Substitutions in a minibinder against a Clostridiaceae nucleotidyltransferase domain-containing protein

The target was a nucleotidyltransferase domain-containing protein from Clostridiaceae.

Target sequence: MFQKPELEQIIRQIIEKYNPQDIYVFGSYAKGVVHRYSDIDLCLIVDVQNKRAFKRRLHLEIDYDVDLDIVVYTPEQWQKYNDDPARFANIIDREGESLIGRFH

Starting binder sequence: QEEESLADRLDDILNKLQDLDEEGFADRYGDDPEEIEHFLRFLAKLYQSIAEEEEYDEELKRRFLRIYEKLERKYRELERRERRRQ

The two are predicted to dock like this:
Amino acid sequence: MFQKPELEQIIRQIIEKYNPQDIYVFGSYAKGVVHRYSDIDLCLIVDVQNKRAFKRRLHLEIDYDVDLDIVVYTPEQWQKYNDDPARFANIIDREGESLIGRFH
Amino acid sequence: QEEESLADRLDDILNKLQDLDEEGFADRYGDDPEEIEHFLRFLAKLYQSIAEEEEYDEELKRRFLRIYEKLERKYRELERRERRRQ
Repeated sequence: MFQKPELEQIIRQIIEKYNPQDIYVFGSYAKGVVHRYSDIDLCLIVDVQNKRAFKRRLHLEIDYDVDLDIVVYTPEQWQKYNDDPARFANIIDREGESLIGRFH
Repeated sequence: QEEESLADRLDDILNKLQDLDEEGFADRYGDDPEEIEHFLRFLAKLYQSIAEEEEYDEELKRRFLRIYEKLERKYRELERRERRRQ
């Protein structure tokens, strides 16, 4: 389904460093619509107090050569938000793919 | 599968958002400017892809712009509040 080894390498680093509850890929990679120069859109479900600080730390610590967009929800937010059809979390849940089972 | 055109995906998303009044938007997006920012980026990328594939109509474009501008205005409002806290 995913044809860029960069995605696998990024996911393995994230799991090892942060042990998120789940990771979704969404956007063009999830649908296979664009194969060249597309950015990678990931949604991490991880229990952190400060999402902005976490995302800054991630971009400093993870080794990647592609444009990488990270969306973060805590498990509590994900549980509350992913069933609301007017929220971004719902779109990610419906259109994205959970990857945590592929990379343990 | 190809049966979900990009225009159909955007239309479905806009249908879910267009019924929200200003309070509904504020309840969902008013407390997390990063969520709004990512959503705006996602929507802009989806719309740009539709424009490149030539499959769009004027009504979809008008609805997209109206909803996008509402979200962007809210994002700028929240960003200004964050700056004042410093």

All structures and changes in binding were predicted by computation, and none was measured experimentally.

Round 1 combined H38G and F42V in the binder's third helix. His38 had hydrogen-bonded to target Lys55 and rested against Val71 and Phe88, while binder Phe42 lay on target Phe88 and Ile91. Predicted binding was sharply down. The variant could not be placed reliably, probably because the smaller residues left a hydrophobic surface uncovered.

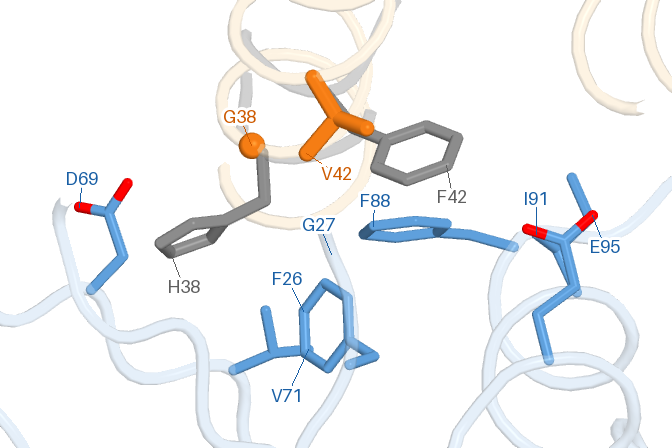
H38G and F42V overlaid on the parent pose near target Val71, Phe88 and Ile91, with old side chains gray, new ones orange and target residues blue. In every panel, a dashed line is a polar contact in that particular model; only those that persist from model to model count as bonds in the text.

Round 2 paired I13H in the first helix with P33W in the third. Ile13 had contacted target Ile91, whereas binder Pro33 had no consistent partner. The computed verdict was reduced binding. No dependable pose emerged; polar histidine may have suited Ile91 poorly, although the tryptophan could also have contributed.

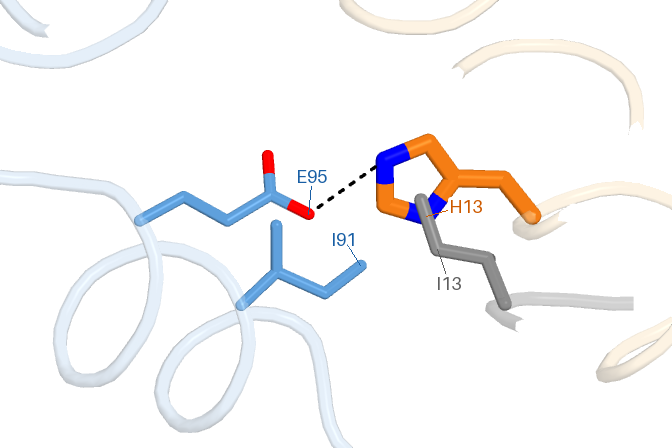
I13H beside target Ile91 and Glu95.

Round 3 made D32N in a binder loop, where Asp32 had formed a salt bridge with target Lys51. Relative to the parent sequence, this gave a poorer predicted binder. Its placement was uncertain, but asparagine closely matches aspartate in size, which pointed to the lost charge as the cause.

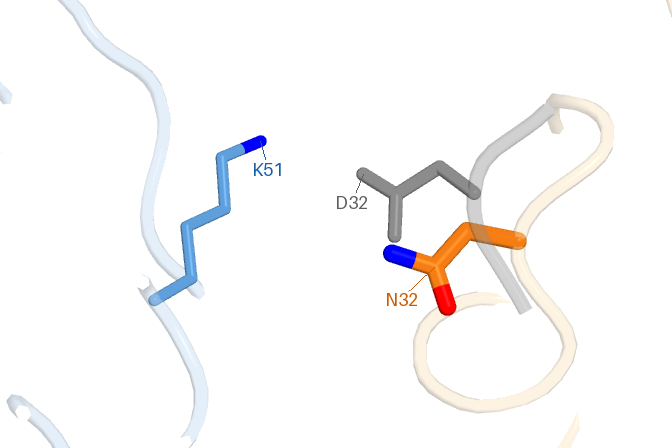
D32N beside target Lys51.

Round 4 joined E4L, at a loop position without stable target contact, to F39N in the third helix, where Phe39 had met target Phe88 and Ile91. The variant was predicted to underperform the parent sequence by a wide margin. It found no reliable pose, plausibly because a small polar amide could not replace a ring against these nonpolar residues.

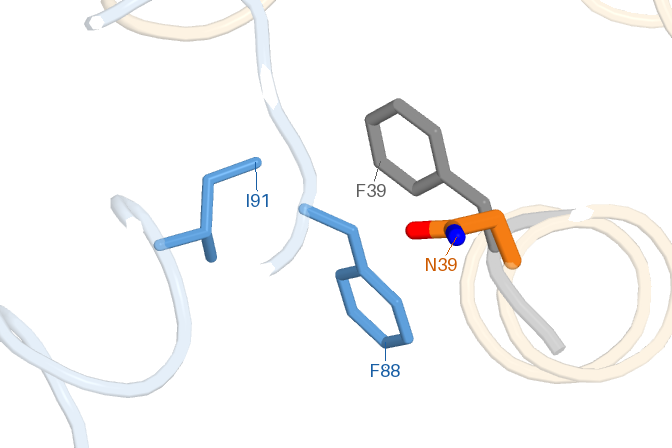
F39N overlaid on the parent pose near target Phe88 and Ile91.

Round 5 altered the third helix by F42Y and L46F. Phe42 had lain against target Phe88 and Ile91, while binder Leu46 made no lasting contact. The modelled grip tightened, and both substitutions entered the parent sequence. Tyr42 kept both partners and added target Gly27, although binder Glu34 lost its salt bridge to target Arg52. Phe46 still had no steady partner, so tyrosine's longer reach was the more visible explanation, though the two were not separated.

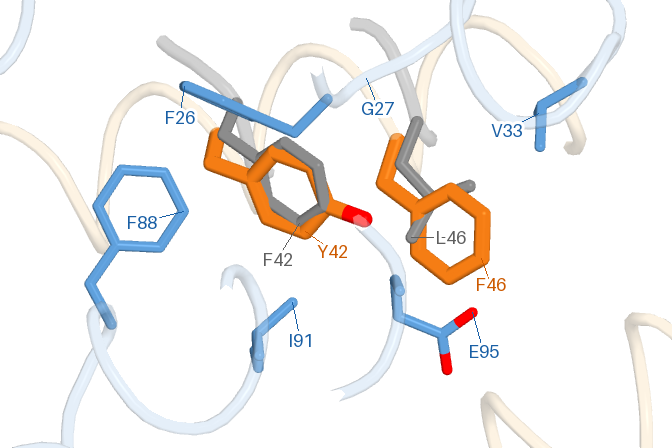
F42Y and L46F near target Gly27, Val33, Phe88 and Ile91.

Round 6 tested R28N in the second helix with E53A in the third. Arg28 had lain along target Asp84, Ala86 and Arg87, with a salt bridge to Asp84 and a backbone hydrogen bond to Arg87; binder Glu53 only grazed target Val34. The variant's predicted grip was far looser than before. No pose was convincing, probably because short, neutral asparagine could not reproduce arginine's interactions.

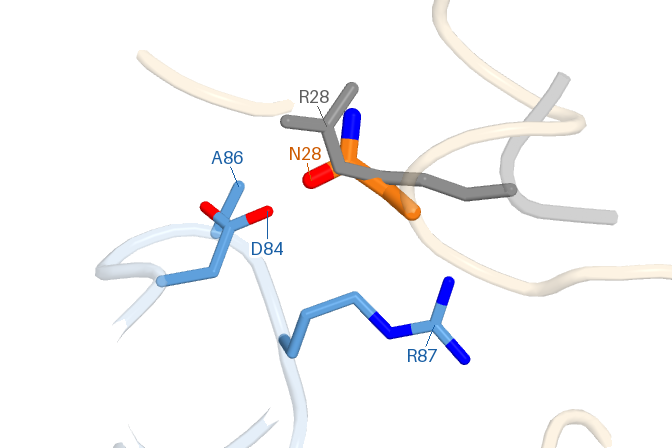
R28N beside target Asp84, Ala86 and Arg87.

Round 7 introduced F39Y and K45N in the third helix. Phe39 had contacted target Phe88 and Ile91, and binder Lys45 had formed salt bridges with target Asp41 and Asp69. Computed binding was down. Tyr39 added contacts with target Ala86 and Arg87, but binder Asn45 held neither aspartate, and binder His38 lost its hydrogen bond. These losses seemed to outweigh the gains, which included a hydrogen bond from binder Tyr42 to target Glu95.

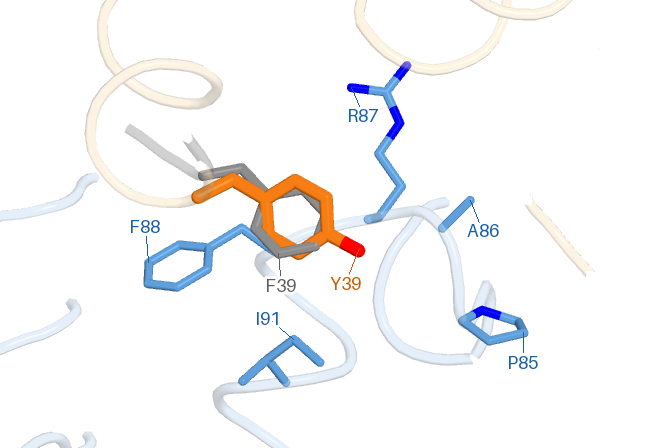
F39Y near target Ala86, Arg87, Phe88 and Ile91.

Round 8 made H38K alone, replacing the histidine that bonded to target Lys55 and touched Val71 and Phe88. The predicted verdict was greatly reduced binding. Lys38 retained both nonpolar contacts and gained a salt bridge to target Asp69, but the hydrogen bond disappeared. Together with round 1, this suggested that the site preferred a compact, hydrogen-bonding ring, for which a new ion pair was no substitute.

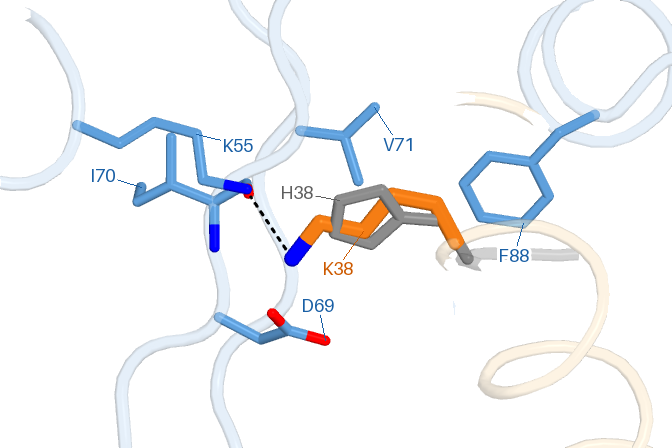
H38K among target Lys55, Asp69, Val71 and Phe88.

Round 9 combined R9Y in the first helix with the loop substitution D32S. The original residues had formed salt bridges with target Glu95 and Lys51, respectively. The result was a much poorer predicted binder than the parent sequence. It lacked a trustworthy pose, consistent with the removal of two charge pairs, though the share owed to Arg9 was unknown.

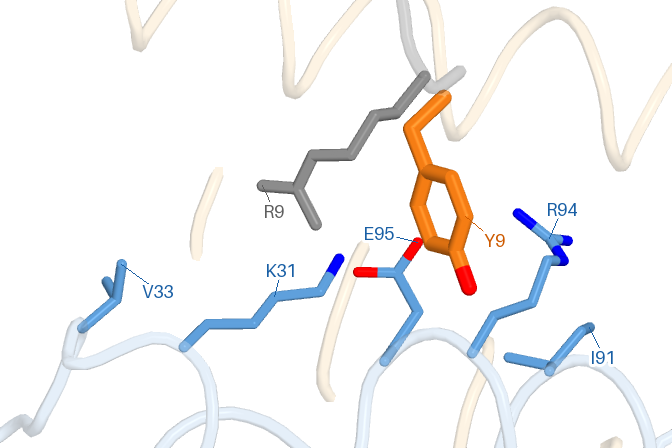
R9Y near target Ile91, Arg94 and Glu95.

Round 10 placed F39L and S49D in the third helix. Phe39 had rested on target Phe88 and Ile91, while binder Ser49 only brushed target Val34 and His35. This binder was predicted to outbind the parent sequence, and both substitutions were kept. Leu39 held Phe88 alone, while binder Asp49 hydrogen-bonded to target Ser28, contacted Val33 and formed a salt bridge with Lys31. Binder Glu53 also engaged target Val33 and His35. This new network probably drove the gain, although neither substitution was tested alone.

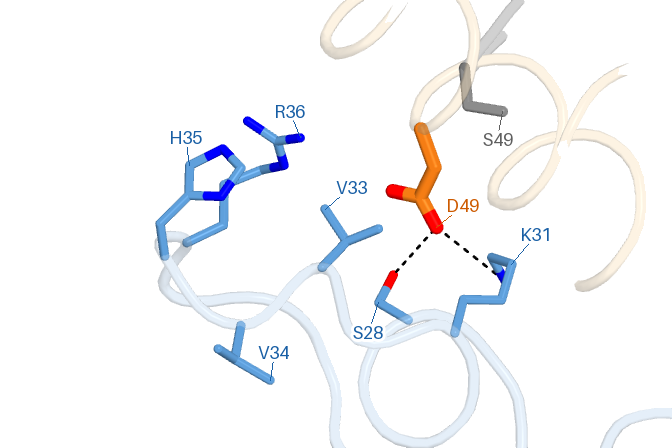
S49D near target Ser28, Lys31, Val33 and His35.

Round 11 altered the binder by L39K and Y42F. Leu39 had touched target Phe88, and binder Tyr42 by then met target Phe26, Gly27, Phe88 and Ile91. The modelled grip loosened greatly, and no reliable pose remained. Burying a charge against Phe88 was probably costly, and losing the tyrosine hydroxyl may have added to the penalty.

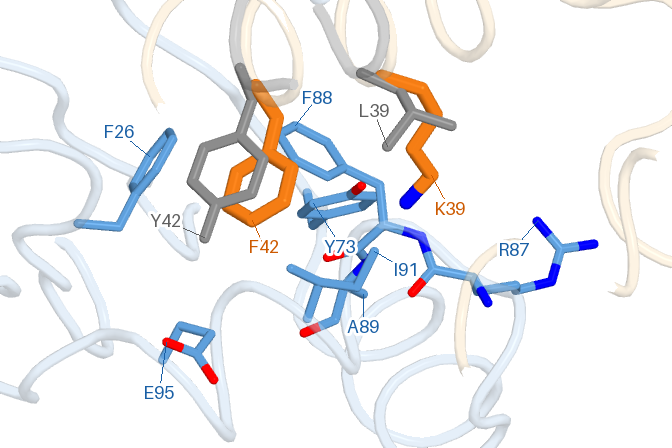
L39K and Y42F overlaid on the parent pose near target Phe26, Phe88 and Ile91.

Round 12 paired D12E in the first helix with F46R. In the parent sequence, Asp12 formed a salt bridge with target Arg94, and binder Phe46 now leaned on target Lys31. The variant's predicted grip was looser than before. Glu12 kept the bridge and reached target Pro85, but binder Arg46 put a positive charge beside Lys31, and the pose shifted. Repulsion there was the likeliest cause.

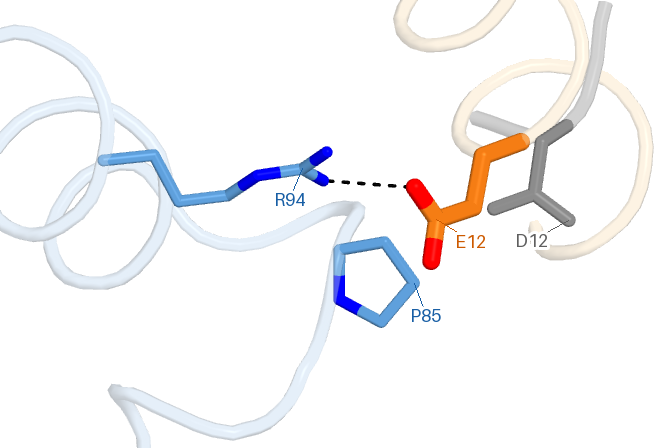
D12E near target Pro85 and Arg94, with the parent binder overlaid on the new pose.

Round 13 tested Y42I alone, removing the ring that lay against target Phe26, Gly27, Phe88 and Ile91. Predicted binding fell steeply, and the complex was poorly defined. As with valine in round 1, a branched aliphatic side chain apparently could not fill the space occupied by an aromatic one.

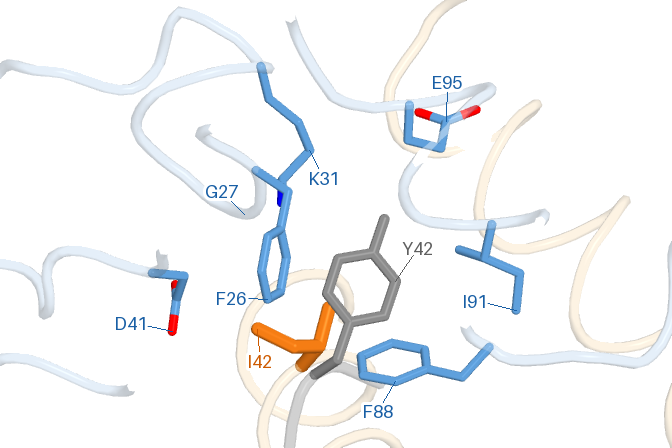
Y42I overlaid on the parent pose near target Phe26, Gly27, Phe88 and Ile91.

Round 14 combined N15D in the first helix with R41L in the third. Asn15 had no regular partner, whereas Arg41 formed a salt bridge with target Asp69. The computed verdict was improved binding, and both were carried forward. Binder Asp15 made no steady contact, Leu41 scarcely reached target Asp69, and binder Asp12 lost its bridge to target Arg94 in this model. The contacts did not explain the gain.

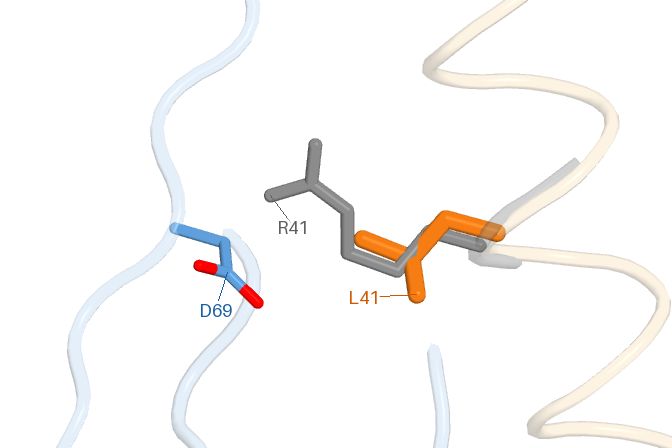
R41L beside target Asp69.

Round 15 introduced L17Y in the first helix together with R28Q. Leu17 had touched target Ala86, in the loop that binder Arg28 held through target Asp84, Ala86 and Arg87. Relative to the parent sequence, the pair made a far poorer predicted binder. No pose could be assigned with confidence; the lost salt bridge, crowding by tyrosine, or both may have been responsible.

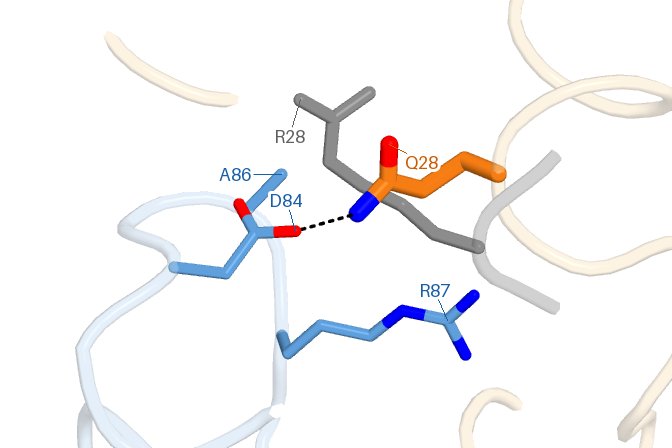
R28Q beside target Asp84, Ala86 and Arg87.

Round 16 coupled R28Q with L41W, changing the same loop-binding arginine and the leucine that skimmed target Asp69. The binder was expected to fall far short of the parent sequence, and its placement was unresolved. All three variants lacking Arg28 had thus fared much worse, which implicated that residue, although each carried a second substitution.

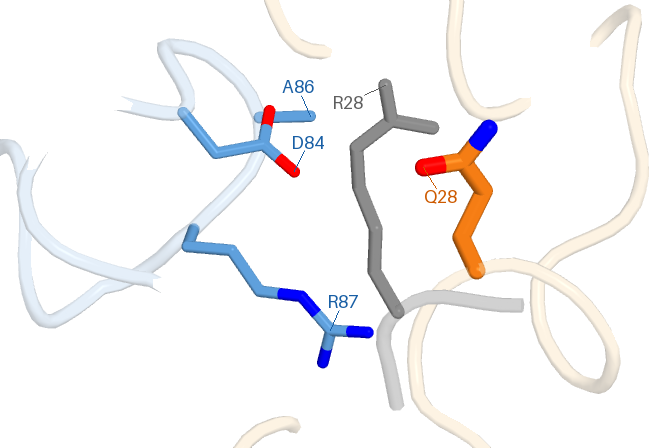
R28Q in this variant, with target Asp84, Ala86 and Arg87.

Round 17 altered the third helix by E52R, where Glu52 had made only glancing contact with target His35. The predicted grip tightened, and the substitution was retained. Binder Arg52 settled against His35, perhaps because its long side chain and flat guanidinium group offered the ring more surface.

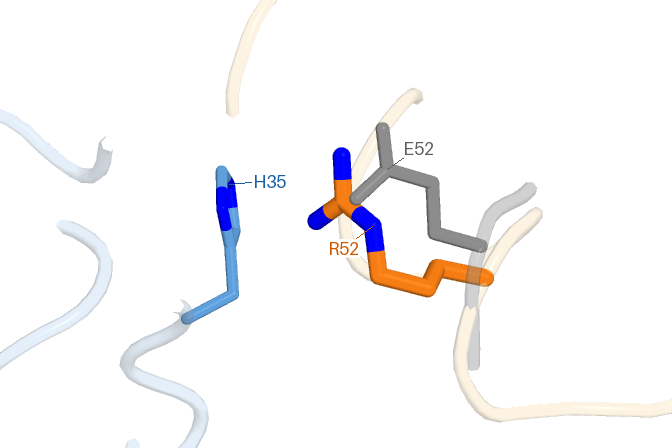
E52R beside target His35.

The best design carried F39L, R41L, F42Y, L46F, S49D, E52R and N15D, and was predicted to bind far better than the starting sequence.

Final binder sequence: QEEESLADRLDDILDKLQDLDEEGFADRYGDDPEEIEHLLLYLAKFYQDIAREEEYDEELKRRFLRIYEKLERKYRELERRERRRQ

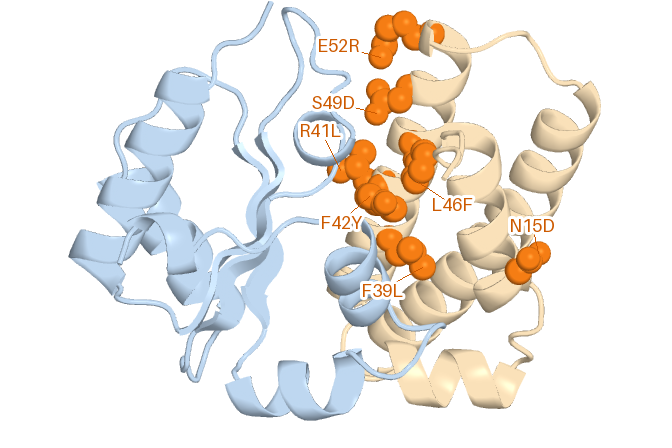
The final complex, with the target pale blue, the binder pale orange and side chains that differ from the start as orange spheres.

Overall, the predictions favored a binder that covered target Phe88 and Ile91 with well-fitted side chains: an aromatic ring at binder position 42, preferably tyrosine, nonpolar residues at 13 and 39, and histidine at 38, which also bonded to target Lys55. Around this core they favored complementary charges, with binder Arg28 facing target Asp84, Asp32 facing Lys51, Arg9 facing Glu95, Asp49 facing Lys31, and Lys45 facing target Asp39 and Asp41. Of these pairs, only the one made by Asp32 was tested in isolation. Arginine was preferred to glutamate at binder position 52, whereas position 41 did not need its salt bridge.

The predictions disfavored variants with branched aliphatic residues at binder position 42, asparagine or lysine at 39, glycine or lysine at 38, a positive charge beside target Lys31, or neutral replacements at binder positions 9, 28, 32 and 45.